Biochemist: A tyrosine stands out on the N-terminal helix of our target, an acyl dehydratase from Pseudomonadota.

Target: MATLEEIYHTCLYWDELEVGTEFSTAGRTITEADVVGFAGLTADFNRAHVDEEFAQQGPFGKRIAHGLLVASISVGLATRSMVHQLIETTQIAVMENTIKFVKPTLIGDTIHVDISVIEKRETSNPKRGVTIFRRLTKNQKGETLIDSRVVYLMKTRSITECLS

Starting minibinder: GRFSEELRDIIRRAIRAIQEVLRRNERDGKVSRIHVIILRRFLRVLQPLLDLDASGEVPEQVNAYADHWVERFLAFARQVANQ

In silico complex, binder last:
């Protein structure tokens, strides 16, 4: 009869996320309420985000969402993917998030995130490994809005766990 | 105790949904490698849950686990089937 530990073993460890692994998130529409709320939360009232008359004269012809709002929503979308749900208990820390803002996000855009594992590194501690994800936030036209590189420290599946 | 009738039904539906996705994938190879790994992992958990239920001695923490995860397994299998 299987042990309770064997029944519970649904998580993914560092060992199971191979370079080239790809997955995607659900879509999420960026709303004016998101932009107004983020401005209030952060005090980022830059006119490009909050003043339509000013933004109409700017390079994009209308208000744009804060880059960091869209990046934050992108993180939320990523964490709701099944892969990230299965690593919730095996991730140790997010070490770095490097974010490039490629194109503006307009109010009304529907975004999703295409995620891939681009690099893995062993560490001096064999119970821990590094996984590097690339996250591409894309709009409804398939255009990349954000290109980010996220470095996770994760637990490995140790030989001791397999034998005991 | 035993699982509720509702939970038992969801477990059976999840097993069928996952098996169908994996079966179709053997023919057309449209499911990504990570999704195959995840679906096979889910299937390895689900069958023992039914075996434990049949024994009549489902520990409370196993019931809580199934209550938390099994609908998510089913939803994921359906999402993958529709890609």
């Amino acid at each position: 009869m299987a042990t309770l530990e064997e029944i519970y073993h649904t998580c993914l460890y560092w060992d199971e996320l191979e370079v080239g692994t790809e997955f995607s998130t659900a879509g999420r529409t960026i709303t004016e309420a998101d932009v107004v709320g983020f401005a209030g939360l952060t005090a980022d009232f830059n006119r490009a985000h909050v003043d339509e008359e000013f933004a109409q004269q700017g390079p994009f012809g209308k208000r744009i969402a804060h880059g960091l709002l869209v990046a934050s929503i992108s993180v939320g979308l990523a964490t709701r993917s099944m892969v990230h749900q299965l690593i919730e208990t095996t991730q140790i820390a997010v070490m770095e998030n490097t974010i490039k803002f490629v194109k503006p996000t307009l109010i009304g855009d529907t975004i999703h995130v295409d995620i891939s594992v681009i690099e893995k590194r062993e560490t001096s501690n064999p119970k821990r490994g590094v996984t590097i994800f690339r996250r591409l936030t894309k709009n409804q036209k398939g255009e990349t809005l954000i290109d980010s590189r996220v470095v996770y420290l994760m637990k490995t599946r140790s030989i001791t766990e397999c034998l005991s | 105790g035993r699982f509720s009738e509702e939970l038992r039904d969801i477990i059976r539906r999840a097993i069928r949904a996952i098996q169908e996705v994996l079966r179709r994938n053997e023919r057309d190879g449209k499911v990504s490698r990570i999704h195959v790994i995840i679906l096979r992992r889910f299937l390895r958990v689900l069958q023992p849950l039914l075996d434990l239920d049949a024994s009549g001695e489902v520990p409370e923490q196993v019931n809580a686990y199934a209550d938390h995860w099994v609908e998510r397994f089913l939803a994921f299998a359906r999402q993958v089937a529709n890609q």

Structural biologist: Every structure and binding effect here is predicted, not measured. The binder's second and third helices lie against that target tyrosine, Tyr8, its neighbors, and a greasy patch at Met82 and Leu86.

Biochemist: What do the binder edits p.His35Asp and p.Val45Ile do?

Structural biologist: Predicted affinity is higher, making this the running best. In helix 2, the larger Ile45 trades target Ile7 for Tyr8 and keeps Thr10, plausibly fitting more snugly. Asp35 gives up only a glancing contact.

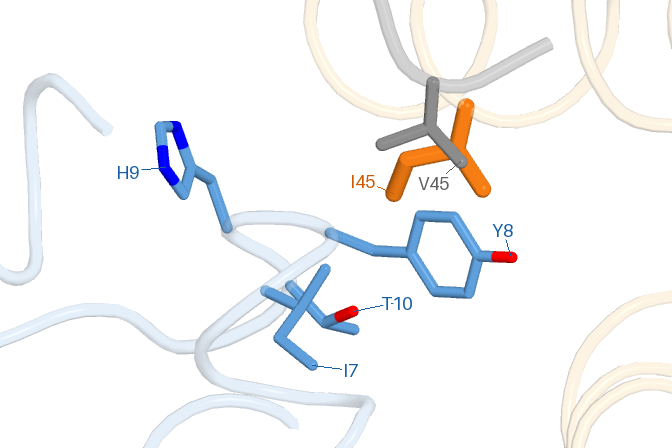
p.Val45Ile near target Ile7, Tyr8 and Thr10, with the old side chain gray, the new orange and the target blue. In every panel, a dashed line is a polar contact in that particular model; some don't hold up in repeat predictions, and the text doesn't count them.

Biochemist: And p.Ile45Ser with p.Gln61Leu?

Structural biologist: That ranks far worse. Ser45 hydrogen-bonds to target Thr10 but surrenders isoleucine's packing, while Leu61, in helix 3, loses target Leu4. Lost nonpolar contact probably outweighs the bond.

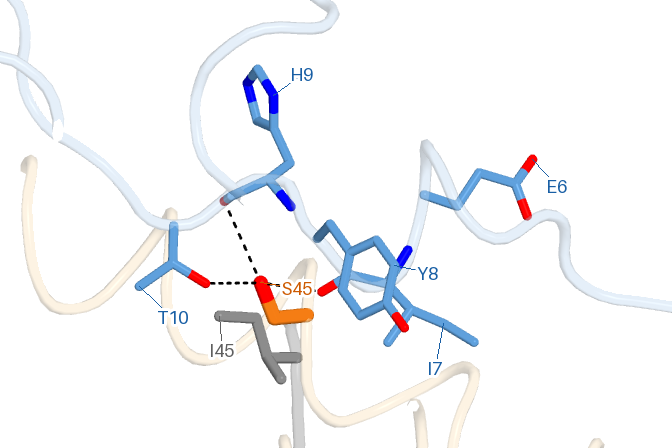
p.Ile45Ser beside target Tyr8 and Thr10.

Biochemist: What about p.Arg33Gln, p.Arg41Ala, p.Phe42Tyr and p.Ile45Leu?

Structural biologist: Far less likely to bind, by the model, with no reliable placement. In the running best, helix 2's Arg33 and Arg41 form salt bridges with target Glu18 and Glu16, which neutral replacements cannot do.

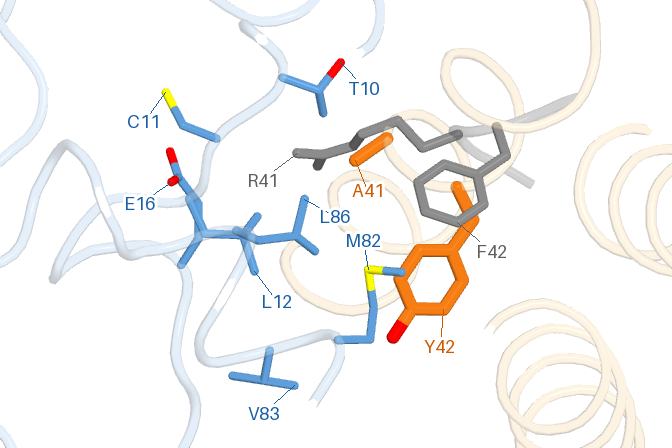
p.Arg41Ala and p.Phe42Tyr near target Glu16, Met82 and Leu86.

Biochemist: Take p.Leu52Tyr and p.Val62Leu.

Structural biologist: The candidate is inferior by the score. Tyr52 newly reaches target Met1, Leu4 and Ile7, and Leu62 settles against Leu4 and Tyr8. But binder Ile45 and Tyr65 lose packing, perhaps cancelling the gain.

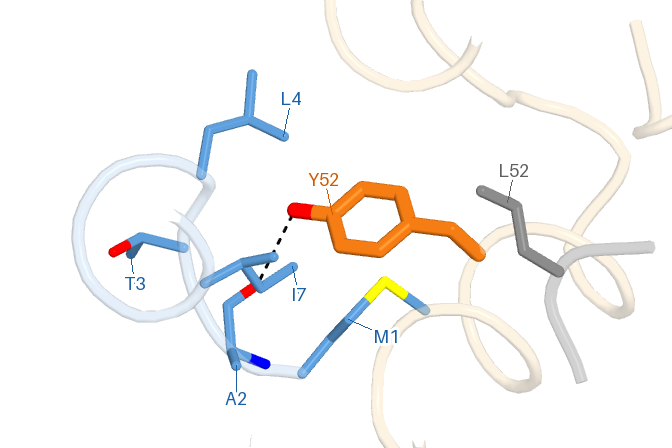
p.Leu52Tyr beside target Met1, Leu4 and Ile7.

Biochemist: How about p.Arg33Tyr, p.Phe42Tyr, p.Phe73Ser and p.Gln79Arg?

Structural biologist: It ranks far worse, and its docking is uncertain. Arg33's charge is gone, and a hydroxyl at 42 may suit target Met82 and Leu86 poorly.

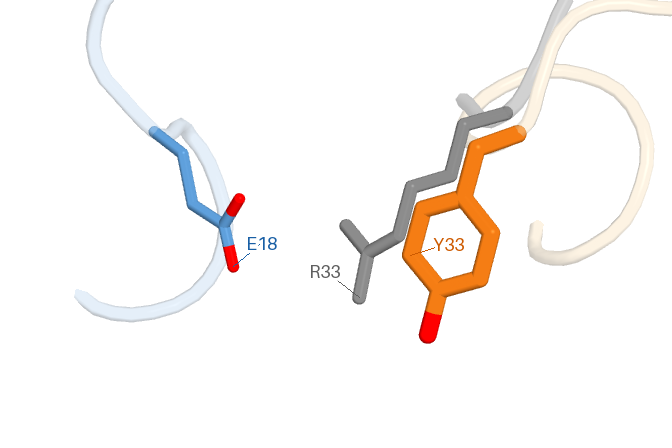
p.Arg33Tyr near target Glu18, overlaid on the earlier pose.

Biochemist: Next are p.Ile34Tyr, p.Arg41Lys, p.Ile45Val and p.Leu49Phe.

Structural biologist: Predicted affinity is much lower, without a trustworthy pose. Lysine keeps the charge but may not reproduce arginine's forked hydrogen bonding to the target backbone at His9 and Cys11. The other edits could also be responsible.

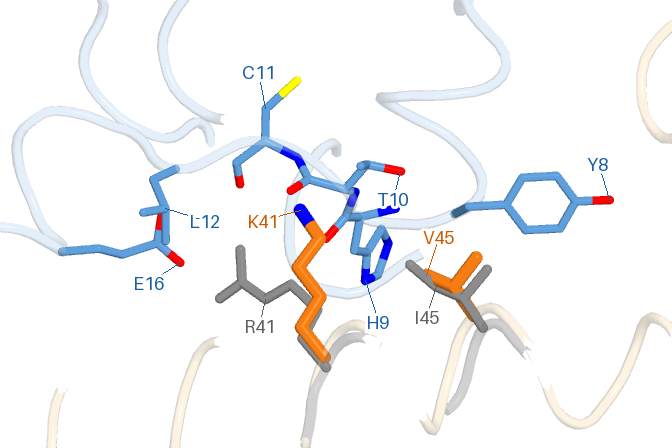
p.Arg41Lys and p.Ile45Val near target His9, Thr10 and Cys11, overlaid on the earlier pose.

Biochemist: And p.Ile38Val, p.Arg41Met, p.Tyr65Asn and p.Phe76Ile?

Structural biologist: Far inferior by the score, with no settled arrangement. Met41 cannot donate side-chain hydrogen bonds, and smaller residues replace those covering target Met82 and Tyr8.

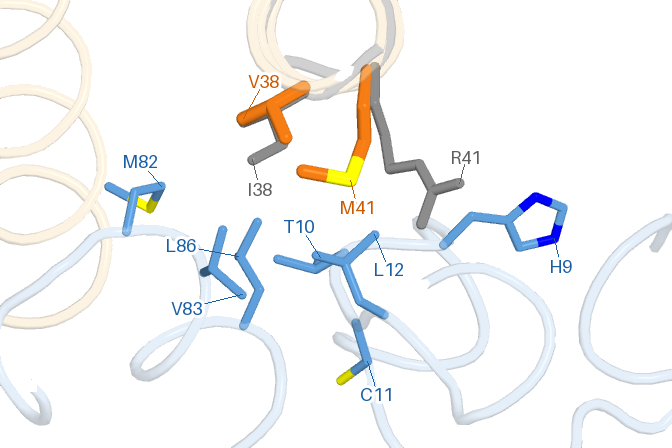
p.Arg41Met and p.Ile38Val near target Cys11 and Met82, overlaid on the earlier pose.

Biochemist: What of p.Arg33Pro with p.Tyr65Phe?

Structural biologist: This ranks worse. The pose moves and the bridge to target Glu18 disappears; proline may also strain helix 2. Phe65 touches target Ile7 and Thr10 but lacks the hydroxyl that bonded to Thr10.

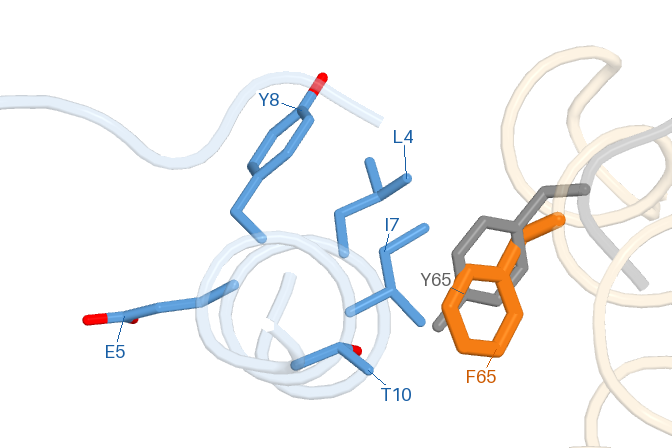
p.Tyr65Phe beside target Ile7, Tyr8 and Thr10.

Biochemist: Now p.Ile38Leu, p.Leu52Tyr, p.Gln61Arg and p.Val62Leu.

Structural biologist: More likely to bind, by the model, so all four enter the running best. The binder repositions, with Tyr52 on target Leu4, Arg61 on Tyr8 and Leu62 on both. Leu38 keeps target Met82 and Leu86, and Tyr65 gains a bond to Ile7's backbone, though Arg41 loses its salt bridge. The edits at 52 and 62 ranked worse as a pair, so they apparently need Leu38, Arg61 or both.

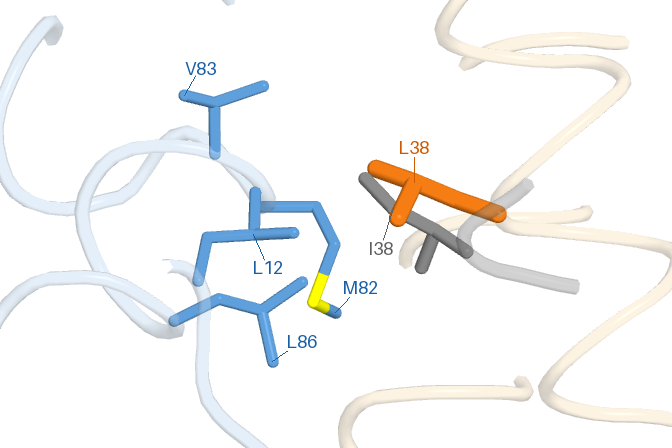
p.Ile38Leu near target Leu12, Met82 and Leu86.

Biochemist: Then p.Leu38Lys, p.Arg44Tyr, p.Tyr65Phe and p.Phe76Gln?

Structural biologist: Predicted affinity is far lower, and no dependable pose emerges. Leu38 and Phe76 both covered target Met82, a greasy surface that probably disfavors lysine and glutamine.

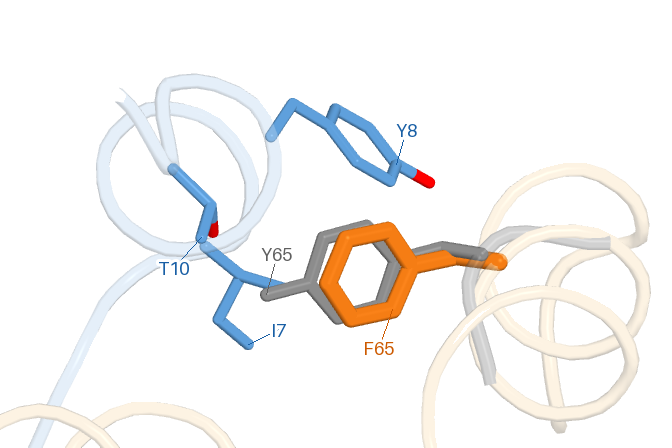
p.Tyr65Phe near target Ile7 and Thr10, overlaid on the earlier pose.

Biochemist: Consider p.Phe42Leu, p.Arg61Lys, p.Tyr65Phe and p.Gln79Glu.

Structural biologist: They rank much worse. Lys61 still rests on target Tyr8, but the smaller Leu42 leaves Met82 and Leu86. Phe65 forfeits its hydrogen bonds, and Glu79 loses glutamine's bond to target Ser24's backbone.

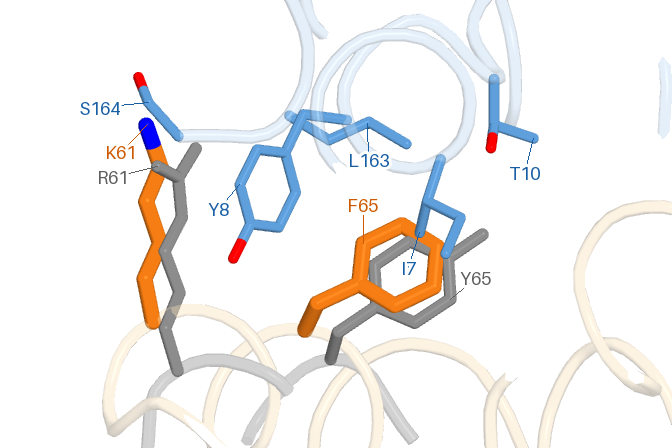
p.Tyr65Phe and p.Arg61Lys near target Ile7, Tyr8 and Thr10.

Biochemist: What happens with p.Arg41Glu, p.Arg44Leu, p.Ile45Val and p.Phe73Tyr?

Structural biologist: The result is far inferior by the score. Glu41 makes no lasting contact, as expected for an acid facing backbone carbonyls near target Glu16. The shorter Val45 only grazes target Ile7.

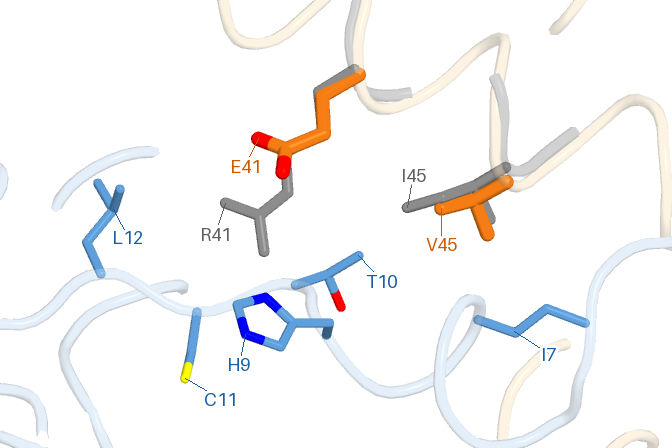
p.Arg41Glu and p.Ile45Val near target Ile7, His9 and Cys11.

Biochemist: And p.Pro48Arg, p.Tyr52Leu, p.Tyr65Phe and p.Gln79Glu?

Structural biologist: Less likely to bind, by the model. Arg48 adds packing on target Ala2 and Ile7, seemingly too little to offset Leu52's looser contact with Leu4 and the hydrogen bonds lost at 65 and 79.

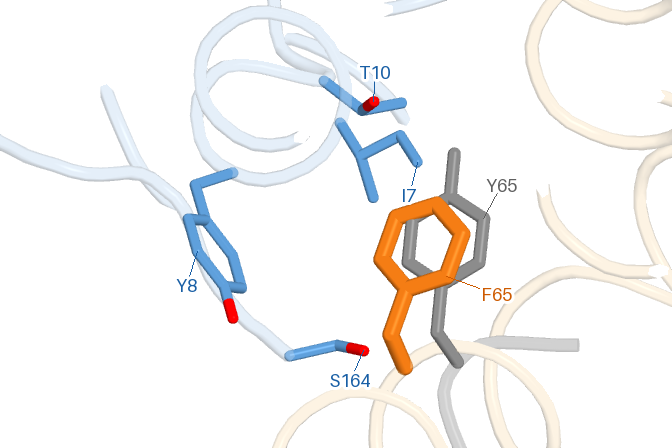
p.Tyr65Phe beside target Ile7 and Thr10.

Biochemist: How do p.Arg33Glu, p.Leu62Met, p.Tyr65Gln and p.Trp69Tyr fare?

Structural biologist: Far worse in rank, with no credible docking. Glu33 would face the like-charged target Glu18, and Tyr69 offers less surface than the tryptophan spanning target Thr10, Gln85 and Leu86.

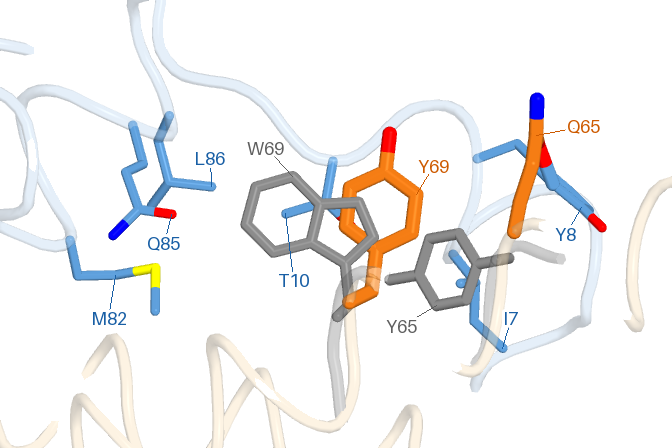
p.Trp69Tyr and p.Tyr65Gln near target Thr10, Gln85 and Leu86.

Biochemist: What about p.Glu5Pro, p.Pro59Thr, p.Tyr65Phe and p.Gln79Glu?

Structural biologist: Predicted affinity is lower. Binder positions 5 and 59 make little or no target contact. Phe65 keeps tyrosine's packing without its hydrogen bonds, a plausible cost, and Glu79 drifts off the target.

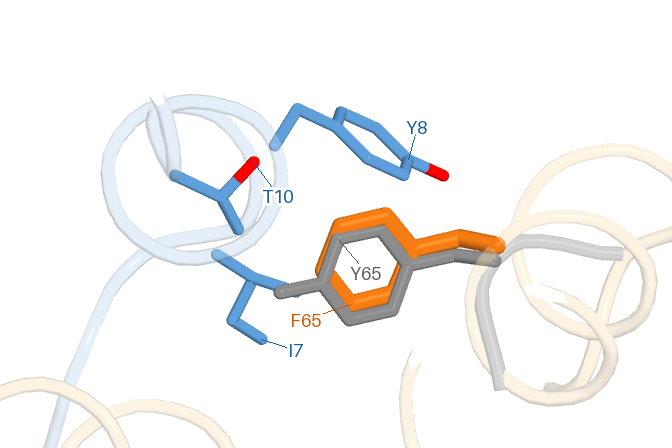
p.Tyr65Phe against target Ile7, Tyr8 and Thr10.

Biochemist: And p.Arg2His, p.Ser32Lys, p.Tyr65His and p.Gln79Glu?

Structural biologist: This candidate is superior by the score and becomes the running best. His65, a polar ring, preserves the bonds to target Ile7's backbone and Thr10. Lys32, in a loop, trades target Glu22's backbone for Ser24, and Arg41 regains target Glu16. His2 stays clear of the target and Glu79 only brushes it. No single edit can be credited.

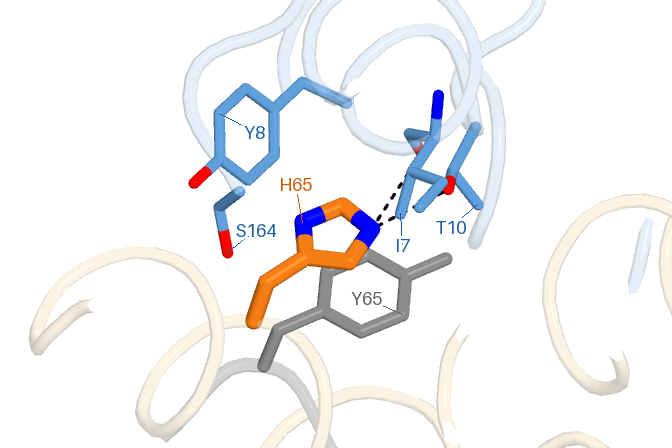
p.Tyr65His beside target Ile7, Tyr8 and Thr10.

Biochemist: Take p.Leu38Ile, p.Pro48His, p.His65Phe and p.Phe73Tyr.

Structural biologist: That ranks far worse. Ile38 and His48 gain packing, but Phe65 drops histidine's hydrogen bonds, Tyr73 loosens from target Thr10, and Arg41 loses bonds to target His9 and Thr10. Extra packing seems a poor substitute.

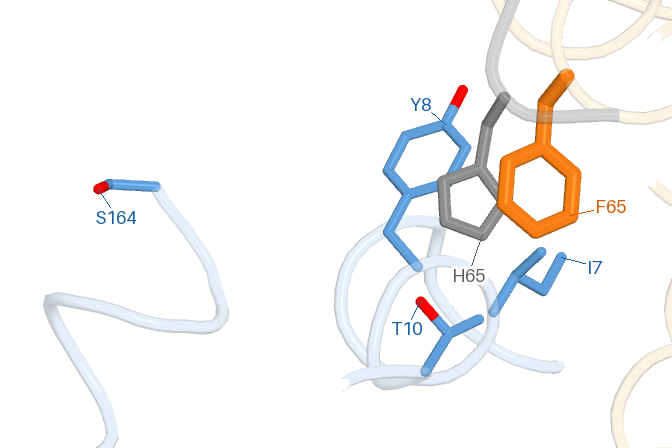
p.His65Phe against target Ile7, Tyr8 and Thr10.

Biochemist: And p.Arg41Ile with p.Pro59Phe?

Structural biologist: Far less likely to bind, by the model, and not reliably placed. Isoleucine cannot replace arginine's bonds to the target's His9–Cys11 backbone and Glu16. Loop residue Pro59 only skimmed the target, so Ile41 is the likelier cause.

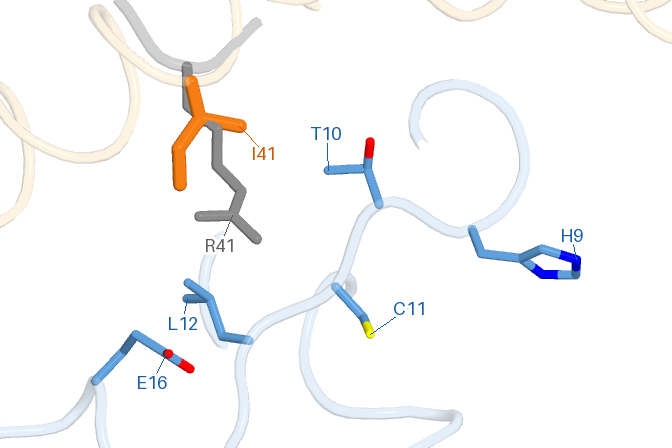
p.Arg41Ile near target His9, Cys11 and Glu16.

Biochemist: Which design is best overall?

Structural biologist: The candidate that introduces His65. It ranks far better than the start, with a confidently predicted interface.

Final binder: GHFSEELRDIIRRAIRAIQEVLRRNERDGKVKRIDVILLRRFLRILQPLLDYDASGEVPERLNAHADHWVERFLAFAREVANQ

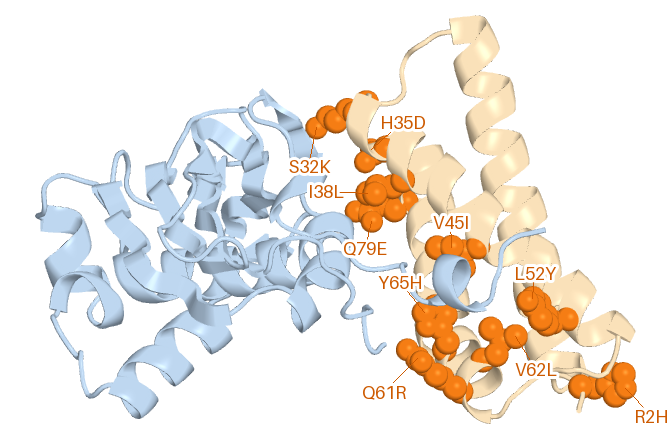
The final complex, target pale blue and binder pale orange, with side chains changed from the start as orange spheres.

Biochemist: So what does this target want?

Structural biologist: The predictions favor arginine at binder 41, bonding to the target's His9–Cys11 backbone and Glu16, and a hydrogen-bonding ring at 65, histidine or tyrosine, facing target Ile7 and Thr10. They favor large hydrophobic groups, Leu38, Phe42, Trp69 and Phe76, over the target's Met82–Leu86 patch, and Ile45 on its Thr10. Binder Tyr52, Arg61 and Leu62 cover the target's first helix as a set.

They disfavor replacing Arg41, phenylalanine at 65, smaller residues at 45, and polar groups against target Met82. Every candidate changes several positions, so each preference remains an inference.